User: The target is a methyltransferase domain-containing protein from bacteria, and the binder is a nanobody, each numbered sequentially along its own chain.
Target sequence: MTIKLDIGYIPCHPKIVDAMLTLAHLTEKDVLYDLGCGDGRIIIRAAQQYNVKGIGIDLDPQRIKQANINAKLAGVNRRVTFLCQNLFDTQISQATVVTLYLLPHLNLKLLPLLLKQLQPGSRIVSRDFDMGDWVASKIWHLQVEEEEVKLYYWVVR
Starting nanobody: QVQLQESGGGLVQAGGSLRLSCAASGRTFSILPMGWFRQAPGTEREFVAAINWSNGRTYYADSVKGRFTISIDKAKNTVYLQMNSLKPEDTAVYYCAALALDSSYYLVTYWGQGTQVTVSS

The two are predicted to dock like this:
């Protein structure tokens, strides 16, 4: 399943980005994957704040081009990589942390791939949408502007 | 919404210096990094230098490190590129770029029109 351009990309508020990265407990030893990265803001922010290696995946080539420009201007292009490809065809076994902001059915479709590829101890953070029957280890509730946002956190066993 | 105007380009002999300016105008936004890219005929636009608007940190392409210096004047909304020890391979159109958040929180890159720098041997 690919995210369509006309309905798929919604920018993540900077405060929500910071909260997701805090919840993930990032260190510079981590490798962060953002599945559906858009303009790269989560990956770029993580590299700036935590000196982490980051990989962003998006199907939209224009968003990937913009993400690469953004990373160069932000001074983090040596620590980040952006790939224009289908996230369901992506090898993510190097990831120690995965961030998501996908529609609920995409989370459920992605779950077998996450559990197959991620090593025990890897962390997953999802904005607004859970993983069905897999109960999150933590749920954060945020008020940003006039929107309520949920952040879900899992640790792979 | 943000308009960028470069100036200071021209013809210079190898070993010489030029200072480029990029003035930002238009509505005030949360301007993040600003920087310079360049493009020679038949090549892709390449990164030259960037500066973080808020903390002043600078970043340089390896090909210009030690020769070029980027700086800002926040009062004038202007970024500068001091180019020293110029080489013929620095010949290009130099573009100013600014990264900003728009009102919908999209990261948007604004580009200037470009200023020609020609370094003669």
């Amino acid at each position: 399943m690919t995210i369509k351009l006309d309905i798929g990309y919604i920018p993540c508020h900077p405060k929500i980005v910071d909260a997701m990265l805090t919840l993930a407990h990032l260190t510079e030893k981590d490798v962060l994957y953002d599945l559906g990265c858009g303009d790269g803001r989560i990956i770029i922010r993580a590299a700036q704040q935590y000196n982490v290696k980051g990989i962003g995946i998006d199907l939209d080539p224009q968003r990937i081009k913009q993400a690469n420009i953004n990373a160069k201007l932000a001074g983090v292009n040596r620590r980040v990589t952006f790939l224009c490809q289908n996230l369901f065809d992506t090898q993510i076994s190097q990831a120690t942390v995965v961030t998501l902001y996908l529609l609920p059915h995409l989370n459920l479709k992605l779950l077998p791939l996450l559990l197959k590829q991620l090593q025990p101890g890897s962390r997953i953070v999802s904005r607004d949408f859970d993983m069905g029957d897999w109960v999150a280890s933590k749920i954060w509730h945020l008020q940003v502007e006039e929107e309520e946002v949920k952040l879900y956190y899992w640790v792979v066993r | 919404q943000v308009q960028l105007q470069e100036s200071g380009g021209g013809l210079v002999q190898a070993g010489g210096s030029l200072r480029l300016s990029c003035a930002a105008s238009g509505r005030t936004f949360s301007i993040l990094p600003m920087g310079w890219f360049r493009q020679a005929p038949g090549t892709e636009r390449e990164f030259v230098a960037a500066i973080n608007w808020s903390n002043g940190r600078t970043y340089y392409a390896d090909s210009v490190k030690g020769r070029f210096t980027i700086s800002i004047d926040k009062a004038k909304n202007t970024v500068y590129l001091q180019m020293n020890s110029l080489k013929p391979e620095d010949t290009a159109v130099y573009y100013c770029a600014a990264l900003a958040l728009d009102s919908s929180y999209y990261l948007v890159t604004y580009w200037g029109q470009g200023t020609q720098v020609t370094v003669s041997s």
How does the starting design sit?

Advisor: Mostly along one helical stretch of the target, with CDR3 reaching beyond it. The binder's P33 (CDR1), A50 (CDR2) and A97 (CDR3) pack on the target's L73, and its framework F37 covers K72 and L73. Y59 in CDR2 rests on G75. In CDR3, L99 meets N70, T109 hydrogen-bonds to Q66, and L107 lies against D39, R41 and N70. Y105 and L101 reach the target's H13–P14 region, while Y106 packs on Y9 and P11. Structures and binding verdicts alike are computed here; no affinity measurement supports them.

User: Take the first candidate, P33→N in CDR1. What does it do?

Advisor: This substitution is predicted to be very helpful, and N33 becomes part of the incumbent. P33 only packs on the target's L73. N33 keeps that packing, and its side chain adds a hydrogen bond to the backbone of L73. A likely reason for the gain is that asparagine brings a polar group that proline's side chain lacks, without giving up the contact.

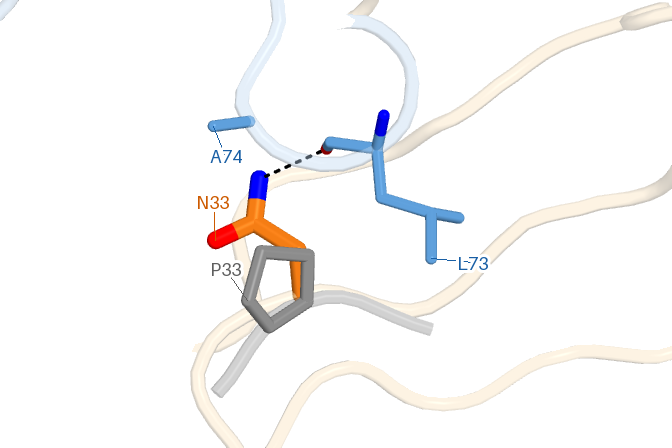
P33→N beside the target's L73 and A74, with the old side chain gray, the new one orange and the target's residues blue. The close-ups each come from a single predicted structure, whose polar contacts are dashed; a bond that most other predictions lack is treated as absent in the text.

User: Next, two CDR3 substitutions together: L99→I + Y105→F. How does the pair fare?

Advisor: It is predicted to be strongly harmful, so the incumbent keeps L99 and Y105. In the incumbent, L99 packs on the target's N70 and L73, while Y105 packs on H13 and P14 and hydrogen-bonds to E145. For the pair, the model can't place the binder reliably, so there are no new contacts to compare. Y105→F removes a hydroxyl and L99→I reshapes a greasy side chain, but this candidate can't say which matters.

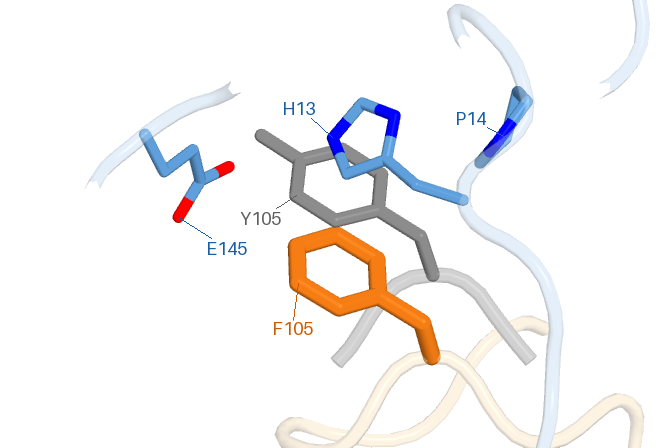
Y105→F near the target's H13, P14 and E145.

User: What about Y59→R in CDR2, which swaps an aromatic ring for a long, charged chain?

Advisor: A large loss is predicted: the substitution is harmful, and Y59 stays. Both side chains pack on the target's G75, so that contact isn't what separates them. The difference is that R59 brings its positive charge close to the target's R78, also positive. Repulsion between the two probably contributes.

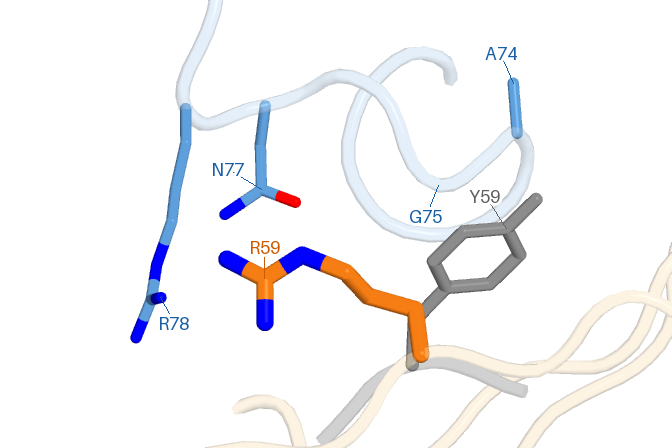
Y59→R with the target's A74, G75, N77 and R78.

User: And T109→L, in CDR3?

Advisor: Strongly harmful, by prediction; the incumbent is unchanged. T109 hydrogen-bonds to the target's Q66 and N70. With leucine there, the model finds no dependable placement for the binder. Leucine can't form side-chain hydrogen bonds, which leaves two polar target residues without their partner, and that is a plausible cause.

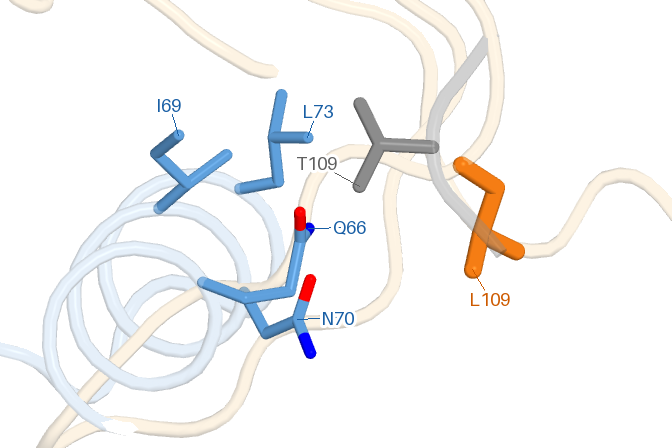
T109→L laid onto the earlier design's pose, with the target's Q66, I69, N70 and L73.

User: Now Y106→N, also in CDR3. It trades a big aromatic side chain for a small polar one.

Advisor: The prediction is that it is helpful, a clear gain though not described as a large one, and N106 joins N33 in the incumbent. Y106 packs on the target's P11 and R41. N106 makes only light contact with P11, D39 and R41. Less contact with a better result means the contacts don't explain the gain. What they do suggest is that a large ring isn't needed here.

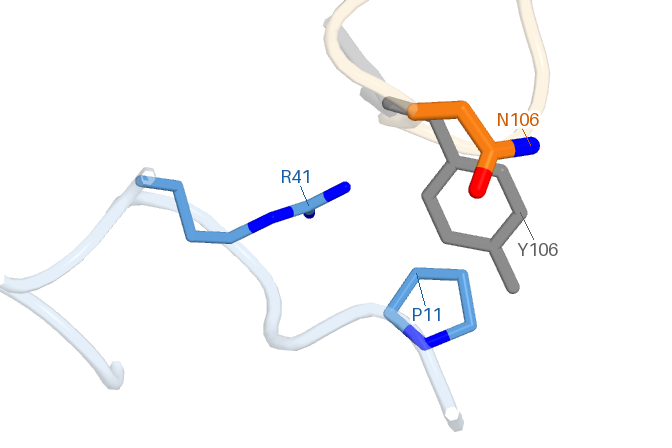
Y106→N near the target's P11 and R41.

User: With N106 now in place, does Y59→R behave differently?

Advisor: No, it is again predicted to be strongly harmful, and the incumbent retains Y59. The contacts repeat too: tyrosine and arginine both pack on the target's G75, and R59 again sits near the like-charged R78. Since the change at 106 doesn't rescue it, the charge clash remains the simplest reading.

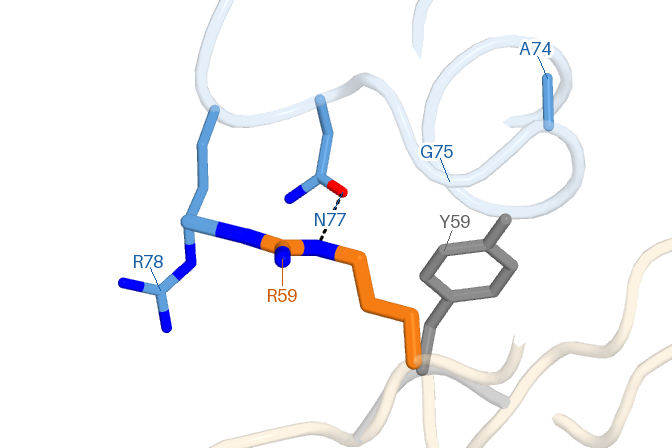
Y59→R on the updated incumbent, with the target's A74, G75, N77 and R78.

User: Then L99→K. Can CDR3 take a positive charge at that spot?

Advisor: Apparently not: the substitution is predicted to be harmful, by a wide margin, and L99 stays. L99 packs on the target's N70 and L73. With K99, the predicted complex has no trustworthy arrangement. Lysine puts a charge where leucine offers a greasy surface to L73, a probable mismatch.

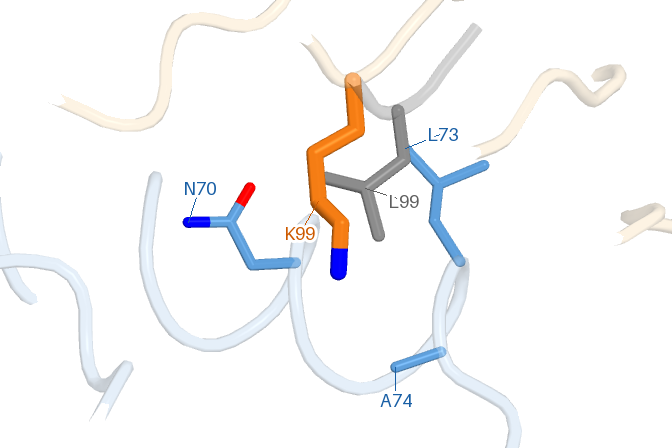
L99→K with the target's N70, L73 and A74.

User: Back to CDR2 with Y59→L, which is uncharged. Does that suit the site?

Advisor: It is predicted to be harmful, though the drop isn't as large as with arginine, and Y59 remains. L59 packs on the target's G75, as tyrosine does, and also on K72. Elsewhere, though, the binder's F37 loses its packing on K72 and T109 loses its packing on I69. Leucine lacks tyrosine's aromatic ring and hydroxyl, so the new contact may not make up for what goes missing.

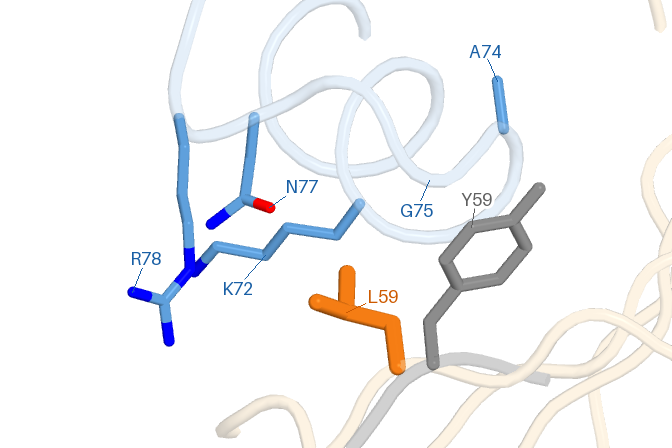
Y59→L with the target's K72, A74, G75, N77 and R78.

User: How about T109→M, a longer and more flexible side chain than leucine?

Advisor: The model expects it to be strongly harmful, so T109 is kept. Threonine hydrogen-bonds to the target's Q66 and N70 and packs on I69. With M109, no reliable pose emerges. As with leucine, the greasy replacement can't readily stand in for threonine's hydroxyl, which fits both results.

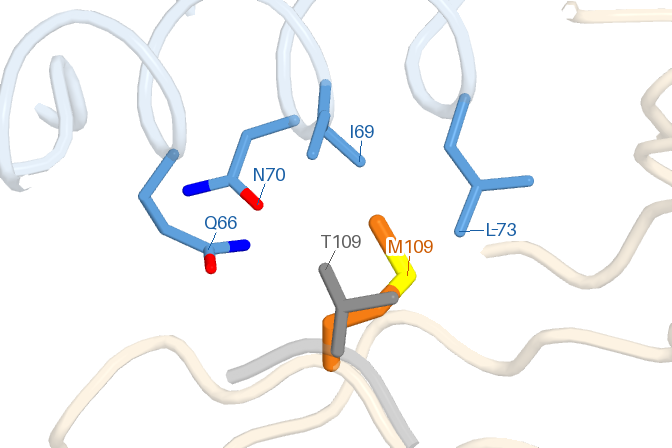
T109→M with the target's Q66, I69, N70 and L73.

User: And L99→P?

Advisor: Another substitution predicted to be harmful, with a large loss; the incumbent still has L99. P99 continues to pack on the target's L73 but gives up the contact with N70 that leucine makes. Proline's side chain is smaller, so it probably fills the space less well. One lost contact is only a partial explanation for so large a drop.

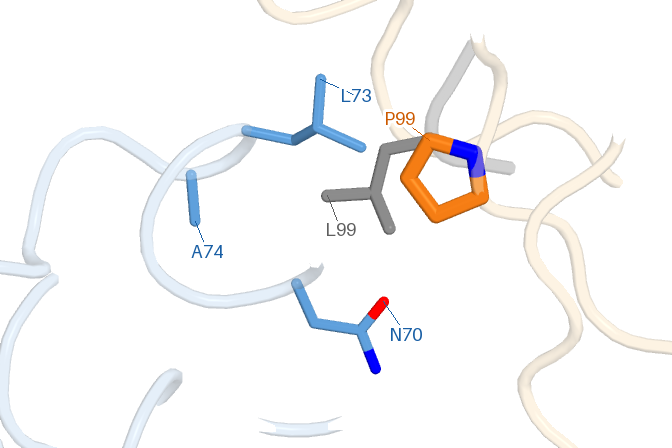
L99→P with the target's N70, L73 and A74.

User: Y105→F came up earlier alongside L99→I. What happens when it is tried alone?

Advisor: Alone, it is predicted to be harmless, about level with the incumbent, which keeps tyrosine. F105 still packs on the target's H13 and P14, and its backbone still hydrogen-bonds to R41. It loses the packing on E145 and the side-chain hydrogen bond to that residue. The retained aromatic ring may be what counts most. This also shifts suspicion for the earlier pair's failure towards L99→I, though the incumbent has changed since, so that isn't proven.

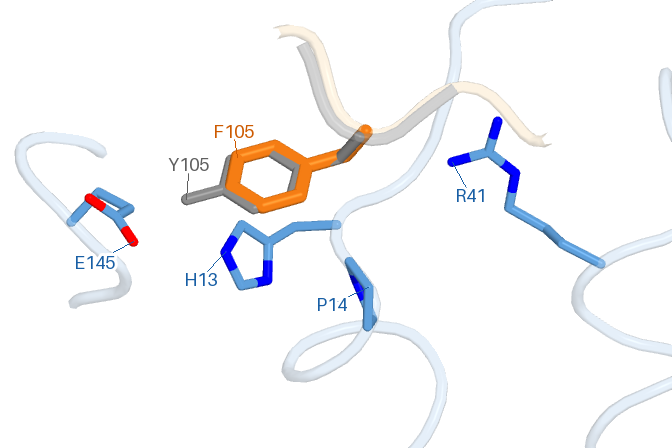
Y105→F alone, with the target's H13, P14, R41 and E145.

User: What does L101→G do in CDR3, where the side chain disappears altogether?

Advisor: It is predicted to be strongly harmful, and L101 stays. Leucine only grazes the target's P14, and G101 has no lasting contact with the target. Losing so slight a touch doesn't account for the size of the fall, so the contacts leave this one largely unexplained.

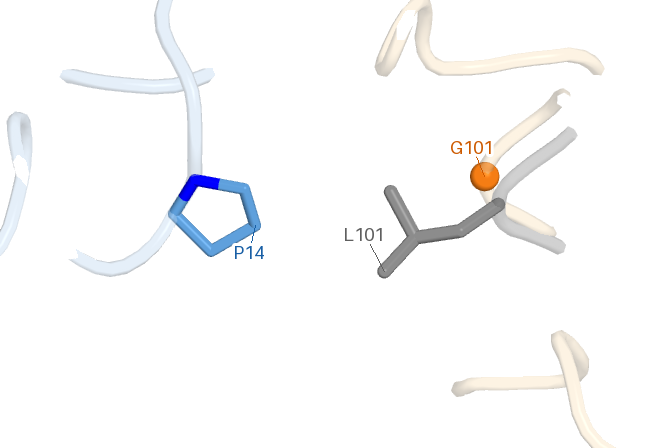
L101→G near the target's P14.

User: Going the other way in size, consider L101→Y + S103→P, both in CDR3.

Advisor: Together they are predicted to be helpful, a clear gain, and both enter the incumbent. Where L101 just grazes the target's P14, Y101 packs on it properly, and T109 gains packing on L73. Neither S103 nor P103 holds a steady contact with the target. Tyrosine's larger aromatic side chain plausibly helps at P14, but the pair was only tried together, so the credit can't be divided.

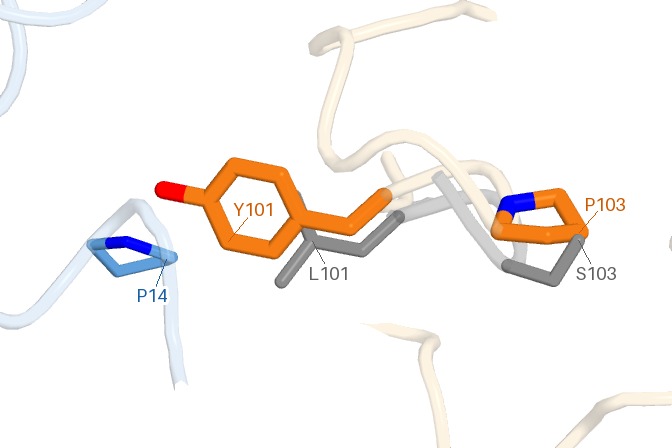
L101→Y + S103→P near the target's P14.

User: Does T109→L do any better on this updated incumbent?

Advisor: It is still predicted to be strongly harmful, and threonine stays. This time the binder can be placed, and L109 packs on the target's Q66 and I69. But the hydrogen bonds to Q66 and N70 are gone, as is the packing on N70 and L73 around that site. Other binder residues suffer too: F37 loses K72, L99 loses A74, and L107 loses its backbone hydrogen bond to D39. Losing threonine's polar contacts is again the likeliest cause.

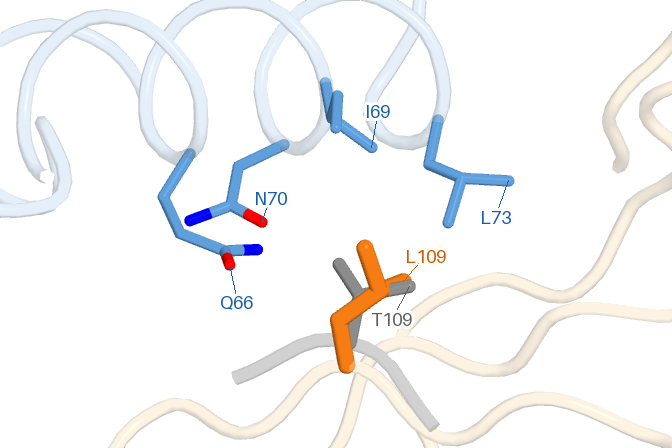
T109→L on the updated incumbent, with the target's Q66, I69, N70 and L73.

User: Consider G35→D + L107→F, one substitution in CDR1 and one in CDR3.

Advisor: The pair is predicted to be strongly harmful; the incumbent is unchanged. G35 only brushes the target's L73, whereas L107 packs on D39, R41 and N70, and its backbone hydrogen-bonds to D39. The pair yields no convincing pose. Both replacements are bulkier than the originals, so crowding is possible, but the two effects can't be separated.

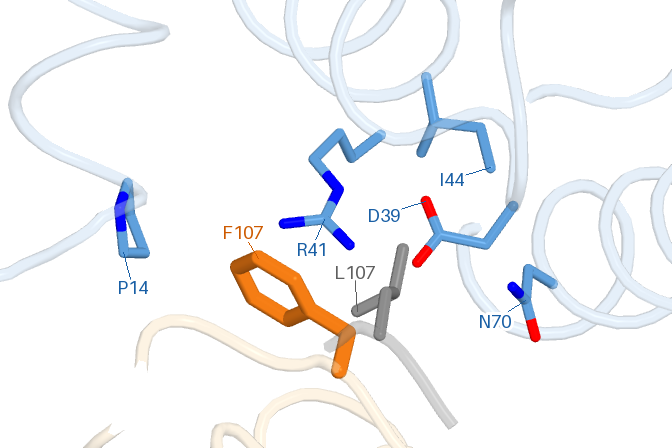
L107→F laid onto the earlier design's pose, with the target's P14, D39, R41, I44 and N70.

User: And G35→S + L107→E, with a smaller change at 35 and a charge at 107?

Advisor: Also predicted to be strongly harmful, so G35 and L107 stay. The same incumbent contacts are at stake, and again the model settles on no credible placement. E107 would bring a negative charge near the target's D39, which may be unfavorable, but R41 is nearby as well, and the change at 35 clouds the picture.

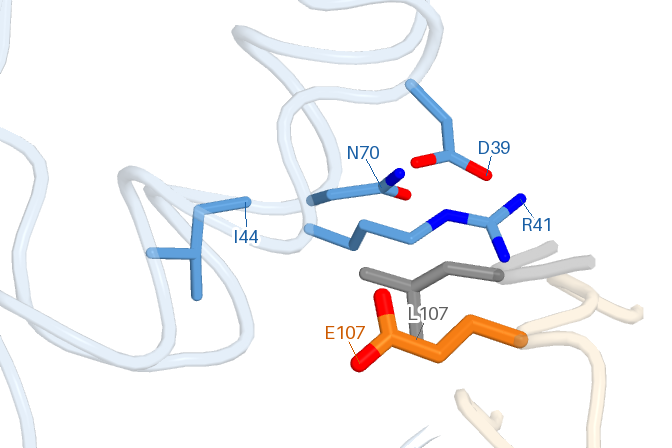
L107→E laid onto the earlier design's pose, with the target's D39, R41, I44 and N70.

User: Which design is best overall, then?

Advisor: The incumbent carrying P33→N, Y106→N, L101→Y and S103→P, predicted to be far better than the start.
Best design: QVQLQESGGGLVQAGGSLRLSCAASGRTFSILNMGWFRQAPGTEREFVAAINWSNGRTYYADSVKGRFTISIDKAKNTVYLQMNSLKPEDTAVYYCAALAYDPSYNLVTYWGQGTQVTVSS

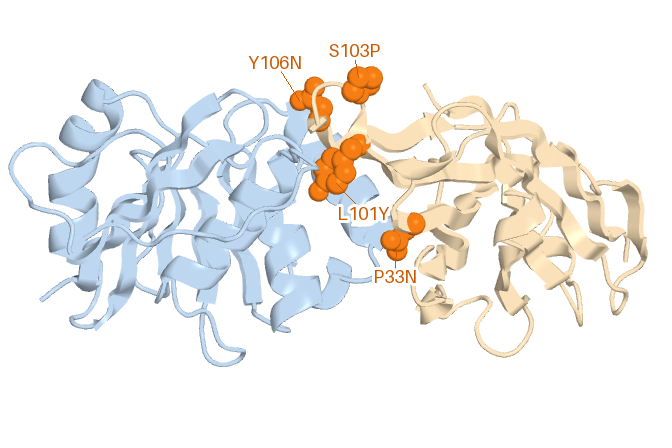
The whole complex, with the target pale blue, the binder pale orange and the side chains that differ from the start as orange spheres.

User: So what does this target want from a binder?

Advisor: The predictions favor a greasy center with well-placed polar contacts around it. Facing the target's L73, N33 adds a hydrogen bond to the packing, and L99 should stay leucine: lysine and proline both do badly, and isoleucine fails in a pair. T109 needs its small, hydrogen-bonding side chain for Q66 and N70; leucine and methionine are poor substitutes.

Near H13 and P14, an aromatic residue suits position 105, where tyrosine and phenylalanine score alike. At 101, glycine is to be avoided and tyrosine looks good, though it was tested only with S103→P. Position 106 favors asparagine over tyrosine, for reasons the contacts don't show.

At 59, tyrosine beats leucine and arginine. Avoid adding positive charge near the target's R78; the binder's D62, by contrast, forms a salt bridge with it in the best design. Keeping G35 and L107 is the cautious choice, since both paired changes there fail without showing which residue is to blame.